Fitting a minibinder to a phage protein from Aneurinibacillus

A surface of exposed strands beside a short helix poses two chemical problems. Backbone groups need hydrogen-bond partners when water is displaced, while aromatic, aliphatic and charged side chains each need suitable neighbours. Such a site, on a phage protein from Aneurinibacillus, was the target for a 65-residue minibinder. Every structure and effect described here came from comparing computed models, not from measurement.

Target sequence: MIDGLINGMDPYDYTLFQRAKIERRVKGDDKYNPKSKIEKIAEDVPCGIGNKTGTATAIRDGIGNVEVQQLYLMHTRFPDIKAGDIITVTGGGVVFGKYRAAPPYPVMDEKGVHHYEITLEVTNDA

Starting binder: SIFEEYGVELLNVEFVEKEDGKRYFVFLFRTKSGEEKELEVNAHDVYKDADYLIREFRKFFEELQ

The predicted pose of the binder on its target:
């Protein structure tokens, strides 16, 4: 059996070919001025993204069409994504999209959490 | 790295869910001769066995020689 680790690196990391910026709406830091604000949680987070079902459905653009929301699936090692976070995914210098995160799902191996899978919903305010 | 060992360049990785619900990674490589070649692997197998992806890379790259 060939050791799958090269220089201590898990080959799964080769799949993290995209990058994510993660932003979160938080309460203001002053109780006398509690305006909510957007806080950057992380940027340049290695990730991968793909269509959740492998299909894309036409979005309403006229009379009679049914509006359908396309879902995506992201995977990453980053452990601090929360439901509702705004995630911007880029790759090759191009913005793939802007999404709202569902609660992360931990994918386990023998050592604990290996990575997270996060369902992404396209945000209309993109 | 294994890519440098075989003289290939990793250009892109797609994460794909097919109609049966199974998930795959599709790696796009540029070979020494400048050709673009794709390798598709099952994502579950990548997560399950740390050696799996390296074995698939080596097999694929040796077939290109």
């Amino acid at each position: 059996m060939i050791d799958g680790l090269i220089n201590g690196m898990d080959p799964y990391d080769y799949t993290l070919f995209q990058r994510a910026k993660i932003e979160r709406r938080v309460k203001g830091d002053d109780k006398y001025n509690p305006k909510s604000k957007i806080e950057k949680i992380a940027e340049d987070v290695p990730c991968g993204i793909g269509n959740k079902t492998g299909t894309a459905t036409a979005i309403r653009d006229g009379i009679g069409n049914v509006e359908v929301q396309q879902l995506y699936l992201m995977h990453t090692r980053f452990p601090d994504i929360k439901a509702g976070d705004i995630i911007t995914v880029t790759g090759g210098g191009v913005v793939f999209g802007k999404y709202r995160a569902a609660p992360p799902y931990p994918v386990m191996d023998e050592k604990g959490v290996h990575h997270y899978e996060i369902t992404l919903e396209v945000t209309n305010d993109a | 790295s294994i890519f440098e060992e075989y003289g290939v360049e990793l250009l892109n990785v797609e994460f794909v869910e097919k109609e049966d619900g199974k998930r795959y990674f599709v790696f796009l490589f540029r070979t020494k001769s400048g050709e673009e070649k794709e390798l598709e692997v099952n994502a579950h197998d990548v997560y399950k066995d740390a050696d799996y992806l390296i074995r698939e890379f080596r097999k694929f790259f040796e077939e290109l020689q």

Each step mutated the current lead, initially the starting binder, and was judged against it.

The first step changed valine 13 to glutamine, glutamate 17 to serine and isoleucine 54 to tyrosine. Val13 had touched target Thr15, Phe17 and Gln18, Glu17 target Lys52 and Thr53, and Ile54 target Pro11. Predicted binding fell sharply. No reliable docking emerged, so the responsible mutation could not be identified.

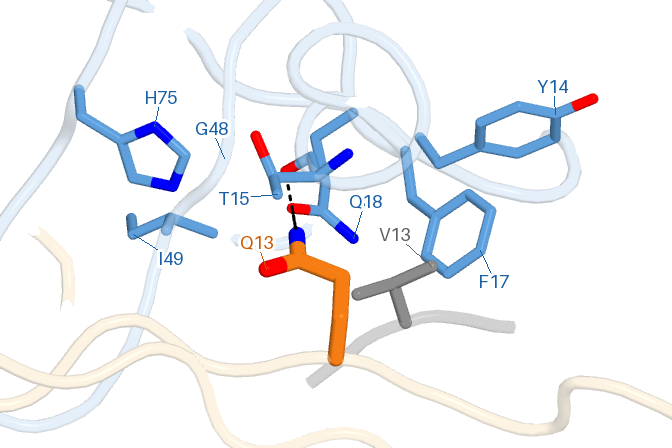
Valine 13 to glutamine near target Thr15, Phe17 and Gln18, with the old side chain gray, the new one orange and target residues blue. Only one of the repeated predictions is pictured each time, with dashes for its possible hydrogen bonds; the text counts only contacts that most of the models share.

Next came phenylalanine 15 to isoleucine, arginine 23 to leucine and phenylalanine 27 to methionine. Phe15 had rested on target Ile49, Leu73 and His75, Arg23 on target Leu73 and Glu117, and Phe27 on target Thr15. The variant was predicted to keep about the same affinity and was not adopted. Ile15 retained all three partners, suggesting that another hydrophobic side chain could serve, while Leu23 gave up a salt bridge and Met27 lost steady contact.

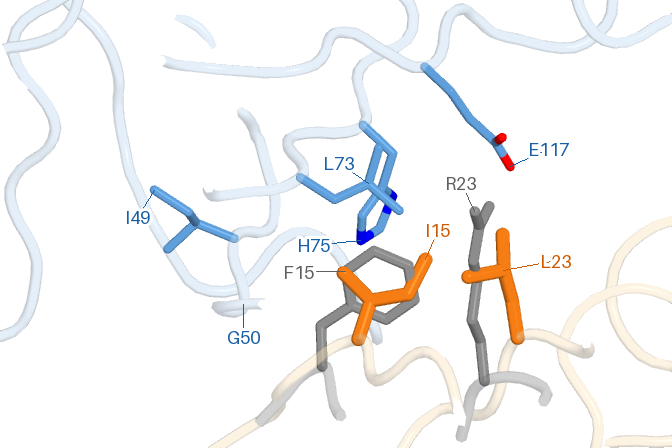
Phenylalanine 15 to isoleucine and arginine 23 to leucine, near target Ile49, Leu73, His75 and Glu117.

Arginine 23 to lysine was paired with alanine 50 to proline. Arg23 had formed its salt bridge with target Glu117 close to the like-charged target Lys52, and Ala50 had grazed target Pro11. The modelled hold became tighter, and this became the current lead. Lys23 kept the bridge without that close approach, perhaps easing repulsion, while Pro50 still only grazed Pro11. Binder Phe15 gained backbone hydrogen bonds to target Ile49 and Gly50.

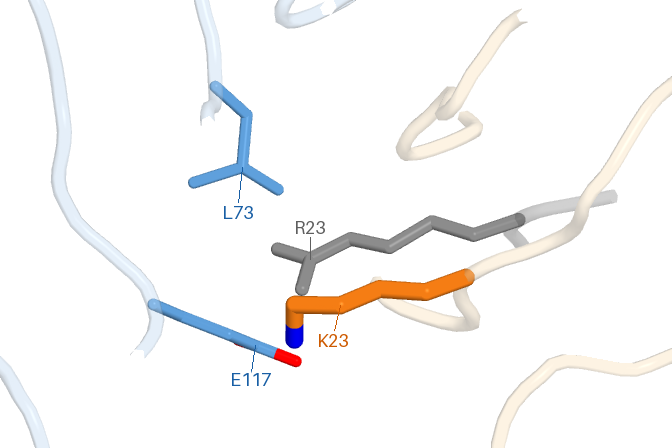
Arginine 23 to lysine beside target Leu73 and Glu117.

Phenylalanine 25 to leucine altered a second-strand residue lying against target Tyr12, Thr15 and His75. Set against the current lead, this was a far weaker predicted binder. Leu25 reached only Thr15, and binder Tyr47 lost hydrogen bonds to target His115 and Glu117. A flat ring probably reached His75 better than a branched chain could.

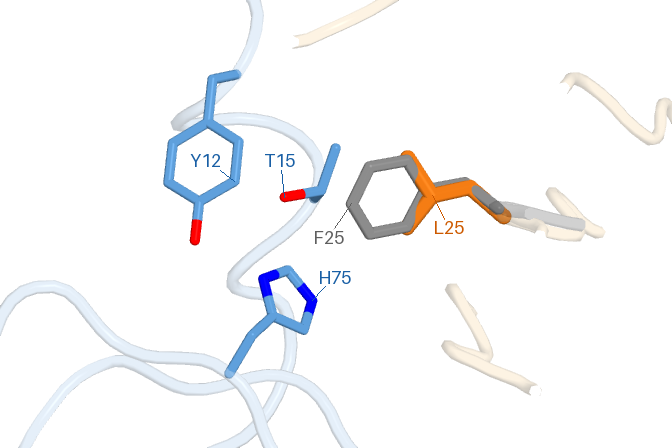
Phenylalanine 25 to leucine near target Tyr12, Thr15 and His75.

Lysine 37 to arginine, aspartate 45 to proline and aspartate 51 to glutamine replaced residues with no steady target contact in the current lead. Predicted binding rose, and all three were carried forward. Of these, only Gln51 brushed the target, at Ile6. Binder Lys48 gained a hydrogen bond to the backbone of target Met108, and Pro50 settled on target Gly4, although Tyr47 lost its bond to target His115. The benefit may have been indirect.

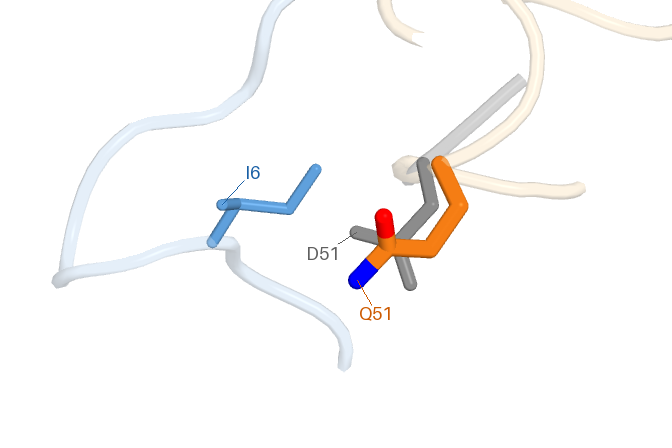
Aspartate 51 to glutamine beside target Ile6.

Leucine 53 to valine shortened a third-helix side chain resting on target Pro11. The variant was expected to lose much affinity. Val53 still met Pro11, but binder Tyr47 shifted from target Tyr12 to His114, and hydrogen bonds to target Glu117 and Met108 disappeared. Valine branches at its beta carbon, which suits helices poorly and may have disturbed this one.

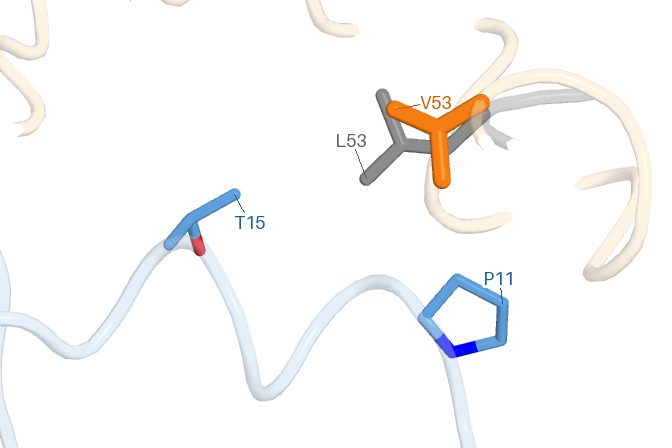
Leucine 53 to valine near target Pro11 and Thr15.

Phenylalanine 3 to leucine accompanied glutamate 17 to leucine. Phe3 had contacted target Tyr14, while Glu17 had hydrogen-bonded to target Asn51 and Thr53 and leaned on Lys52. The modelled grip became far looser. Both leucines kept their packing partners, but the hydrogen bonds at binder positions 17 and 15 vanished, suggesting that the strand pairing had come undone.

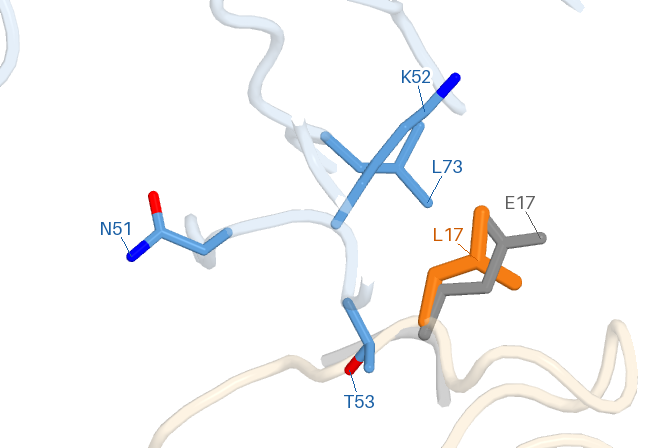
Glutamate 17 to leucine near target Asn51, Lys52 and Thr53.

Leucine 11 to proline and lysine 18 to methionine changed first-strand residues that only skimmed target Phe17 and Thr53, respectively. The variant was a far weaker predicted binder, with no dependable placement on the target. Proline lacks an amide hydrogen and may have distorted the strand, though it was not tested alone.

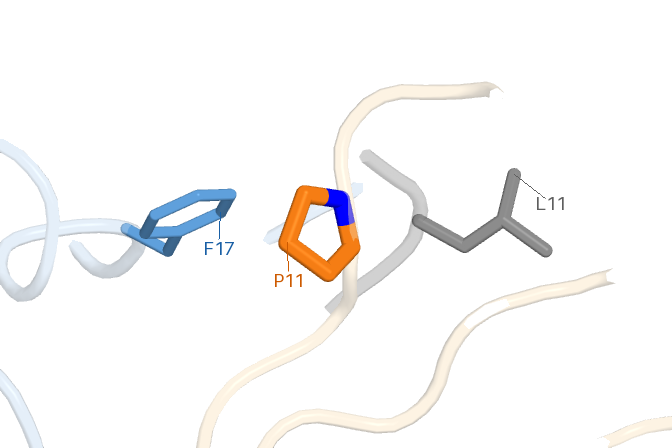
Leucine 11 to proline beside target Phe17.

Leucine 11 to tyrosine came with phenylalanine 57 to tyrosine. Leu11 had brushed target Phe17, and Phe57 had lain against target Tyr14. Predicted binding dropped steeply. Tyr11 remained peripheral, Tyr57 lost steady contact, and the binder's contacts with target Met108 and Gly4 lapsed. The added hydroxyl at 57 may have fitted poorly.

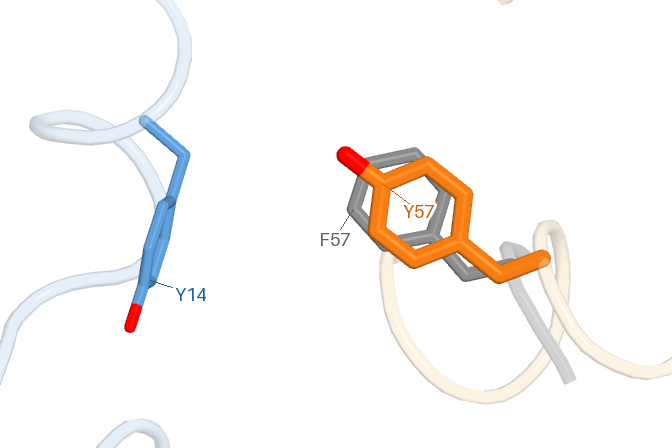
Phenylalanine 57 to tyrosine beside target Tyr14.

Phenylalanine 15 to histidine was combined with leucine 53 to isoleucine. Phe15 had covered target Leu73, Met74, His75 and Glu117, and Leu53 had touched target Pro11. A large loss of affinity was predicted. His15 kept the backbone bonds but no longer reached Met74 or Glu117, while Ile53 retained Pro11. Either a polar ring on a largely hydrophobic patch or another beta-branched helix residue could have been responsible.

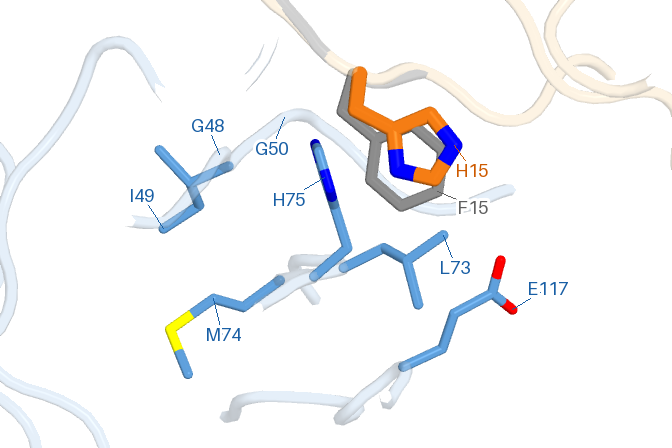
Phenylalanine 15 to histidine near target Leu73, Met74, His75 and Glu117.

Isoleucine 54 to valine removed one carbon from a side chain spanning target Ile6 and Pro11. This left the modelled hold looser. Val54 touched only Pro11, and binder Pro50 left target Gly4, so the extra reach probably mattered.

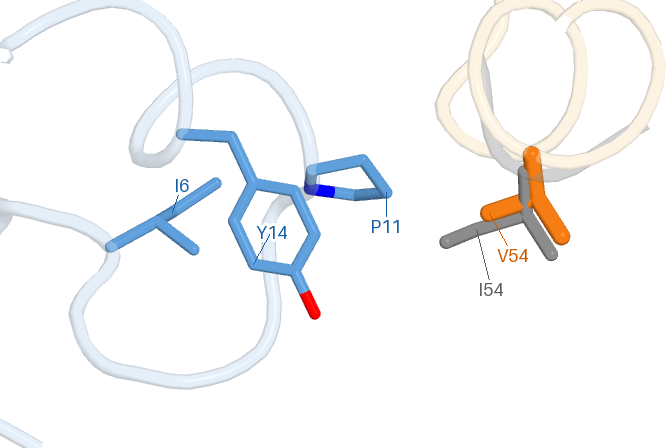
Isoleucine 54 to valine near target Ile6 and Pro11.

The following step made lysine 48 to proline and glutamine 51 to aspartate. Lys48 had bonded to the backbone of target Met108, and Gln51 had grazed target Ile6. The result was a much weaker predicted binder. Pro48 made no lasting contact, Asp51 merely brushed target Ile2, and binder Phe25 left target Tyr12. Proline could not donate the hydrogen bond and may also have strained the second helix.

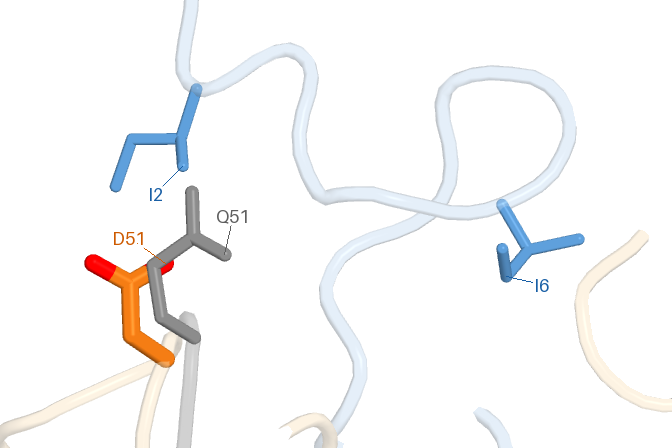
Glutamine 51 to aspartate near target Ile2 and Ile6.

Phenylalanine 25 to histidine revisited the ring against target Tyr12, Thr15 and His75. Predicted binding went up, giving a new current lead. His25 kept Thr15 and His75 but released Tyr12. Among other shifts, binder Tyr47 traded target Tyr12 and Glu117 for His114, Pro50 gained target Pro11, and Leu53 gained target Tyr14. Unlike leucine, histidine preserved a flat ring against His75, and its smaller size may have let the helices reseat.

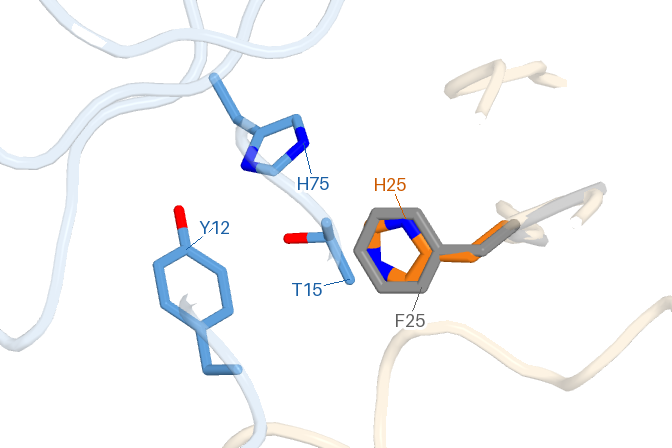
Phenylalanine 25 to histidine near target Tyr12, Thr15 and His75.

Glutamate 36 to isoleucine changed a third-strand residue with no regular target partner. Affinity was predicted to stay about level, and the current lead stood. Ile36 also stayed clear of the target, which probably explained the indifference, although binder Val13 regained contact with target Thr15.

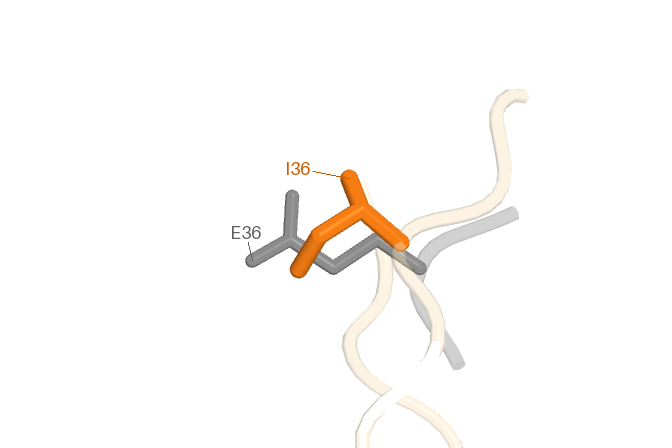
Glutamate 36 to isoleucine, with no target residue close enough to draw.

Glutamate 14 to glutamine, phenylalanine 15 to asparagine and valine 46 to threonine came together. Glu14 had skimmed target Ile49, Phe15 had covered the patch around target Leu73, and Val46 had rested on target Tyr12. The modelled hold loosened greatly. Gln14 stayed marginal, and Thr46 only grazed target Asp10 and Tyr12. Asn15 hydrogen-bonded to target His75 but abandoned Leu73, Met74 and Glu117 and the backbone bond to Gly50. New polar bonds apparently could not repay the lost packing.

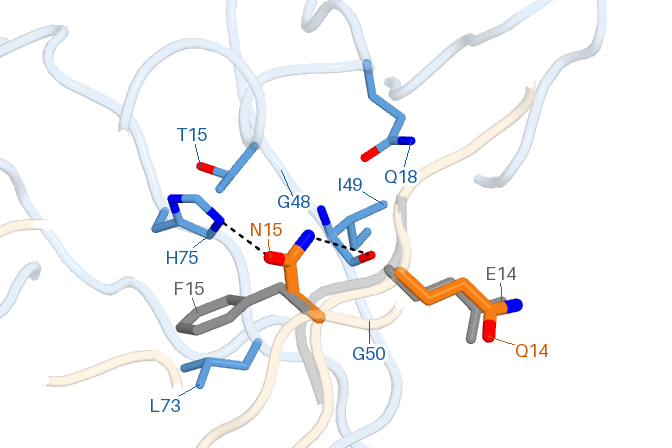
Phenylalanine 15 to asparagine and glutamate 14 to glutamine, near target Ile49, Gly50, Leu73 and His75.

Proline 50 to alanine reverted a loop residue lying on target Gly4 and Pro11. The variant was a roughly equivalent predicted binder, and proline stayed. Ala50 only brushed Pro11, so the proline's contacts seemed dispensable, hinting that Lys23 had mattered more when the two arrived together.

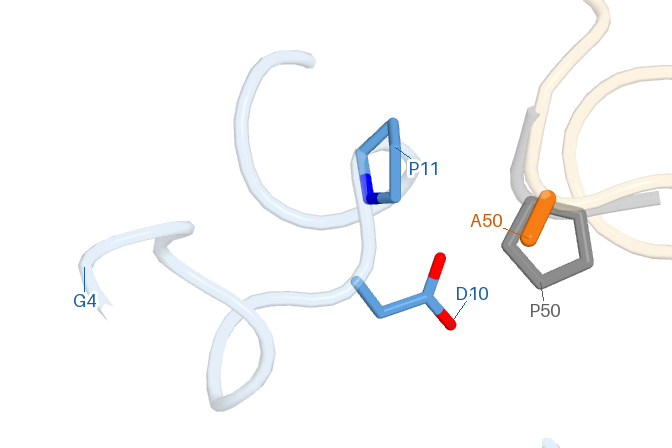
Proline 50 to alanine near target Gly4 and Pro11.

Tyrosine 47 to glutamate replaced a ring set against target Val107, His114 and His115. Predicted binding declined. Glu47 kept those neighbours and binder Arg58 gained a salt bridge to target Asp3, but Pro50 and Leu53 lost packing contacts. A carboxylate was probably a poorer cover for this patch than an aromatic ring.

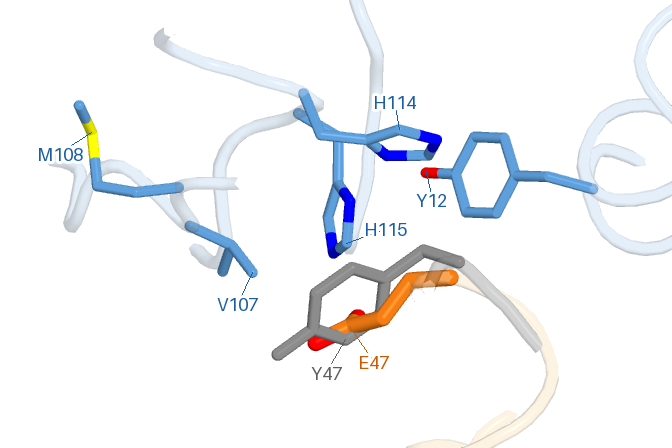
Tyrosine 47 to glutamate near target Val107, His114 and His115.

Valine 16 to serine altered a residue in slight contact with target Gly50 and Asn51. Affinity was expected to remain much the same, and the mutation was not kept. Ser16 just reached Asn51, consistent with a side chain contributing little.

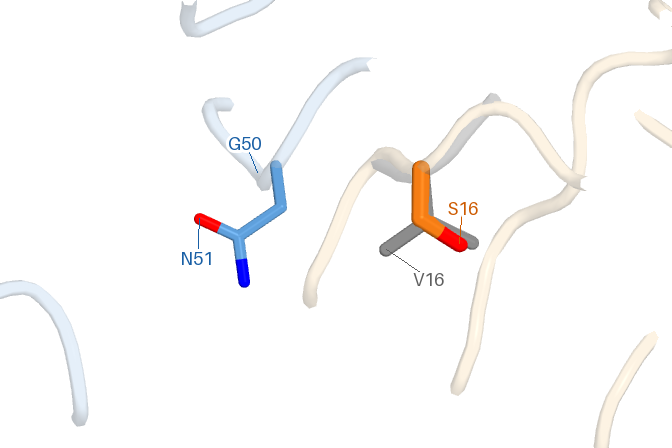
Valine 16 to serine near target Gly50 and Asn51.

The best design overall carried Lys23, His25, Arg37, Pro45, Pro50 and Gln51, and was predicted to bind far better than the start.

Final binder: SIFEEYGVELLNVEFVEKEDGKKYHVFLFRTKSGEERELEVNAHPVYKDPQYLIREFRKFFEELQ

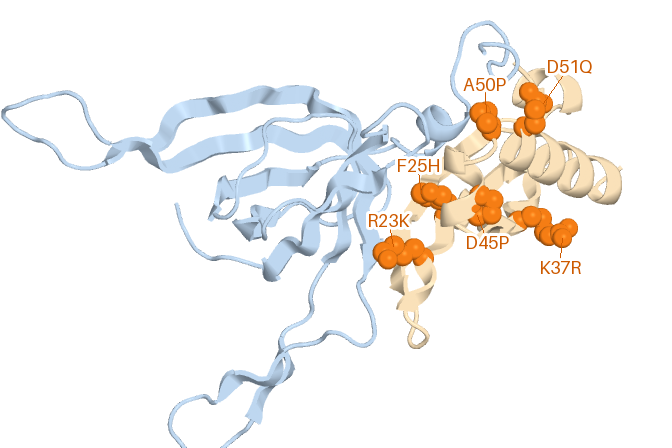
The final complex, with the target pale blue, the binder pale orange and side chains that differ from the start as orange spheres.

The predictions favored an intact first strand, pairing through binder positions 15 and 17 with the target backbone from Ile49 to Thr53. They favored a large hydrophobic side chain at 15 over target Leu73, lysine at 23 facing target Glu117, a flat ring at 25 against target His75, preferably histidine, and tyrosine at 47 on target Val107, His114 and His115. Binder Leu53, Ile54 and Phe57 supplied nonpolar cover for target Ile6, Pro11 and Tyr14, while positions 16, 36 and 50 tolerated the changes tried. The models argued against shortening 53 or 54 and against glutamate at 47. Less certainly, since these came in combinations, they disfavored polar residues at 15, tyrosine at 57 and proline at 11 or 48.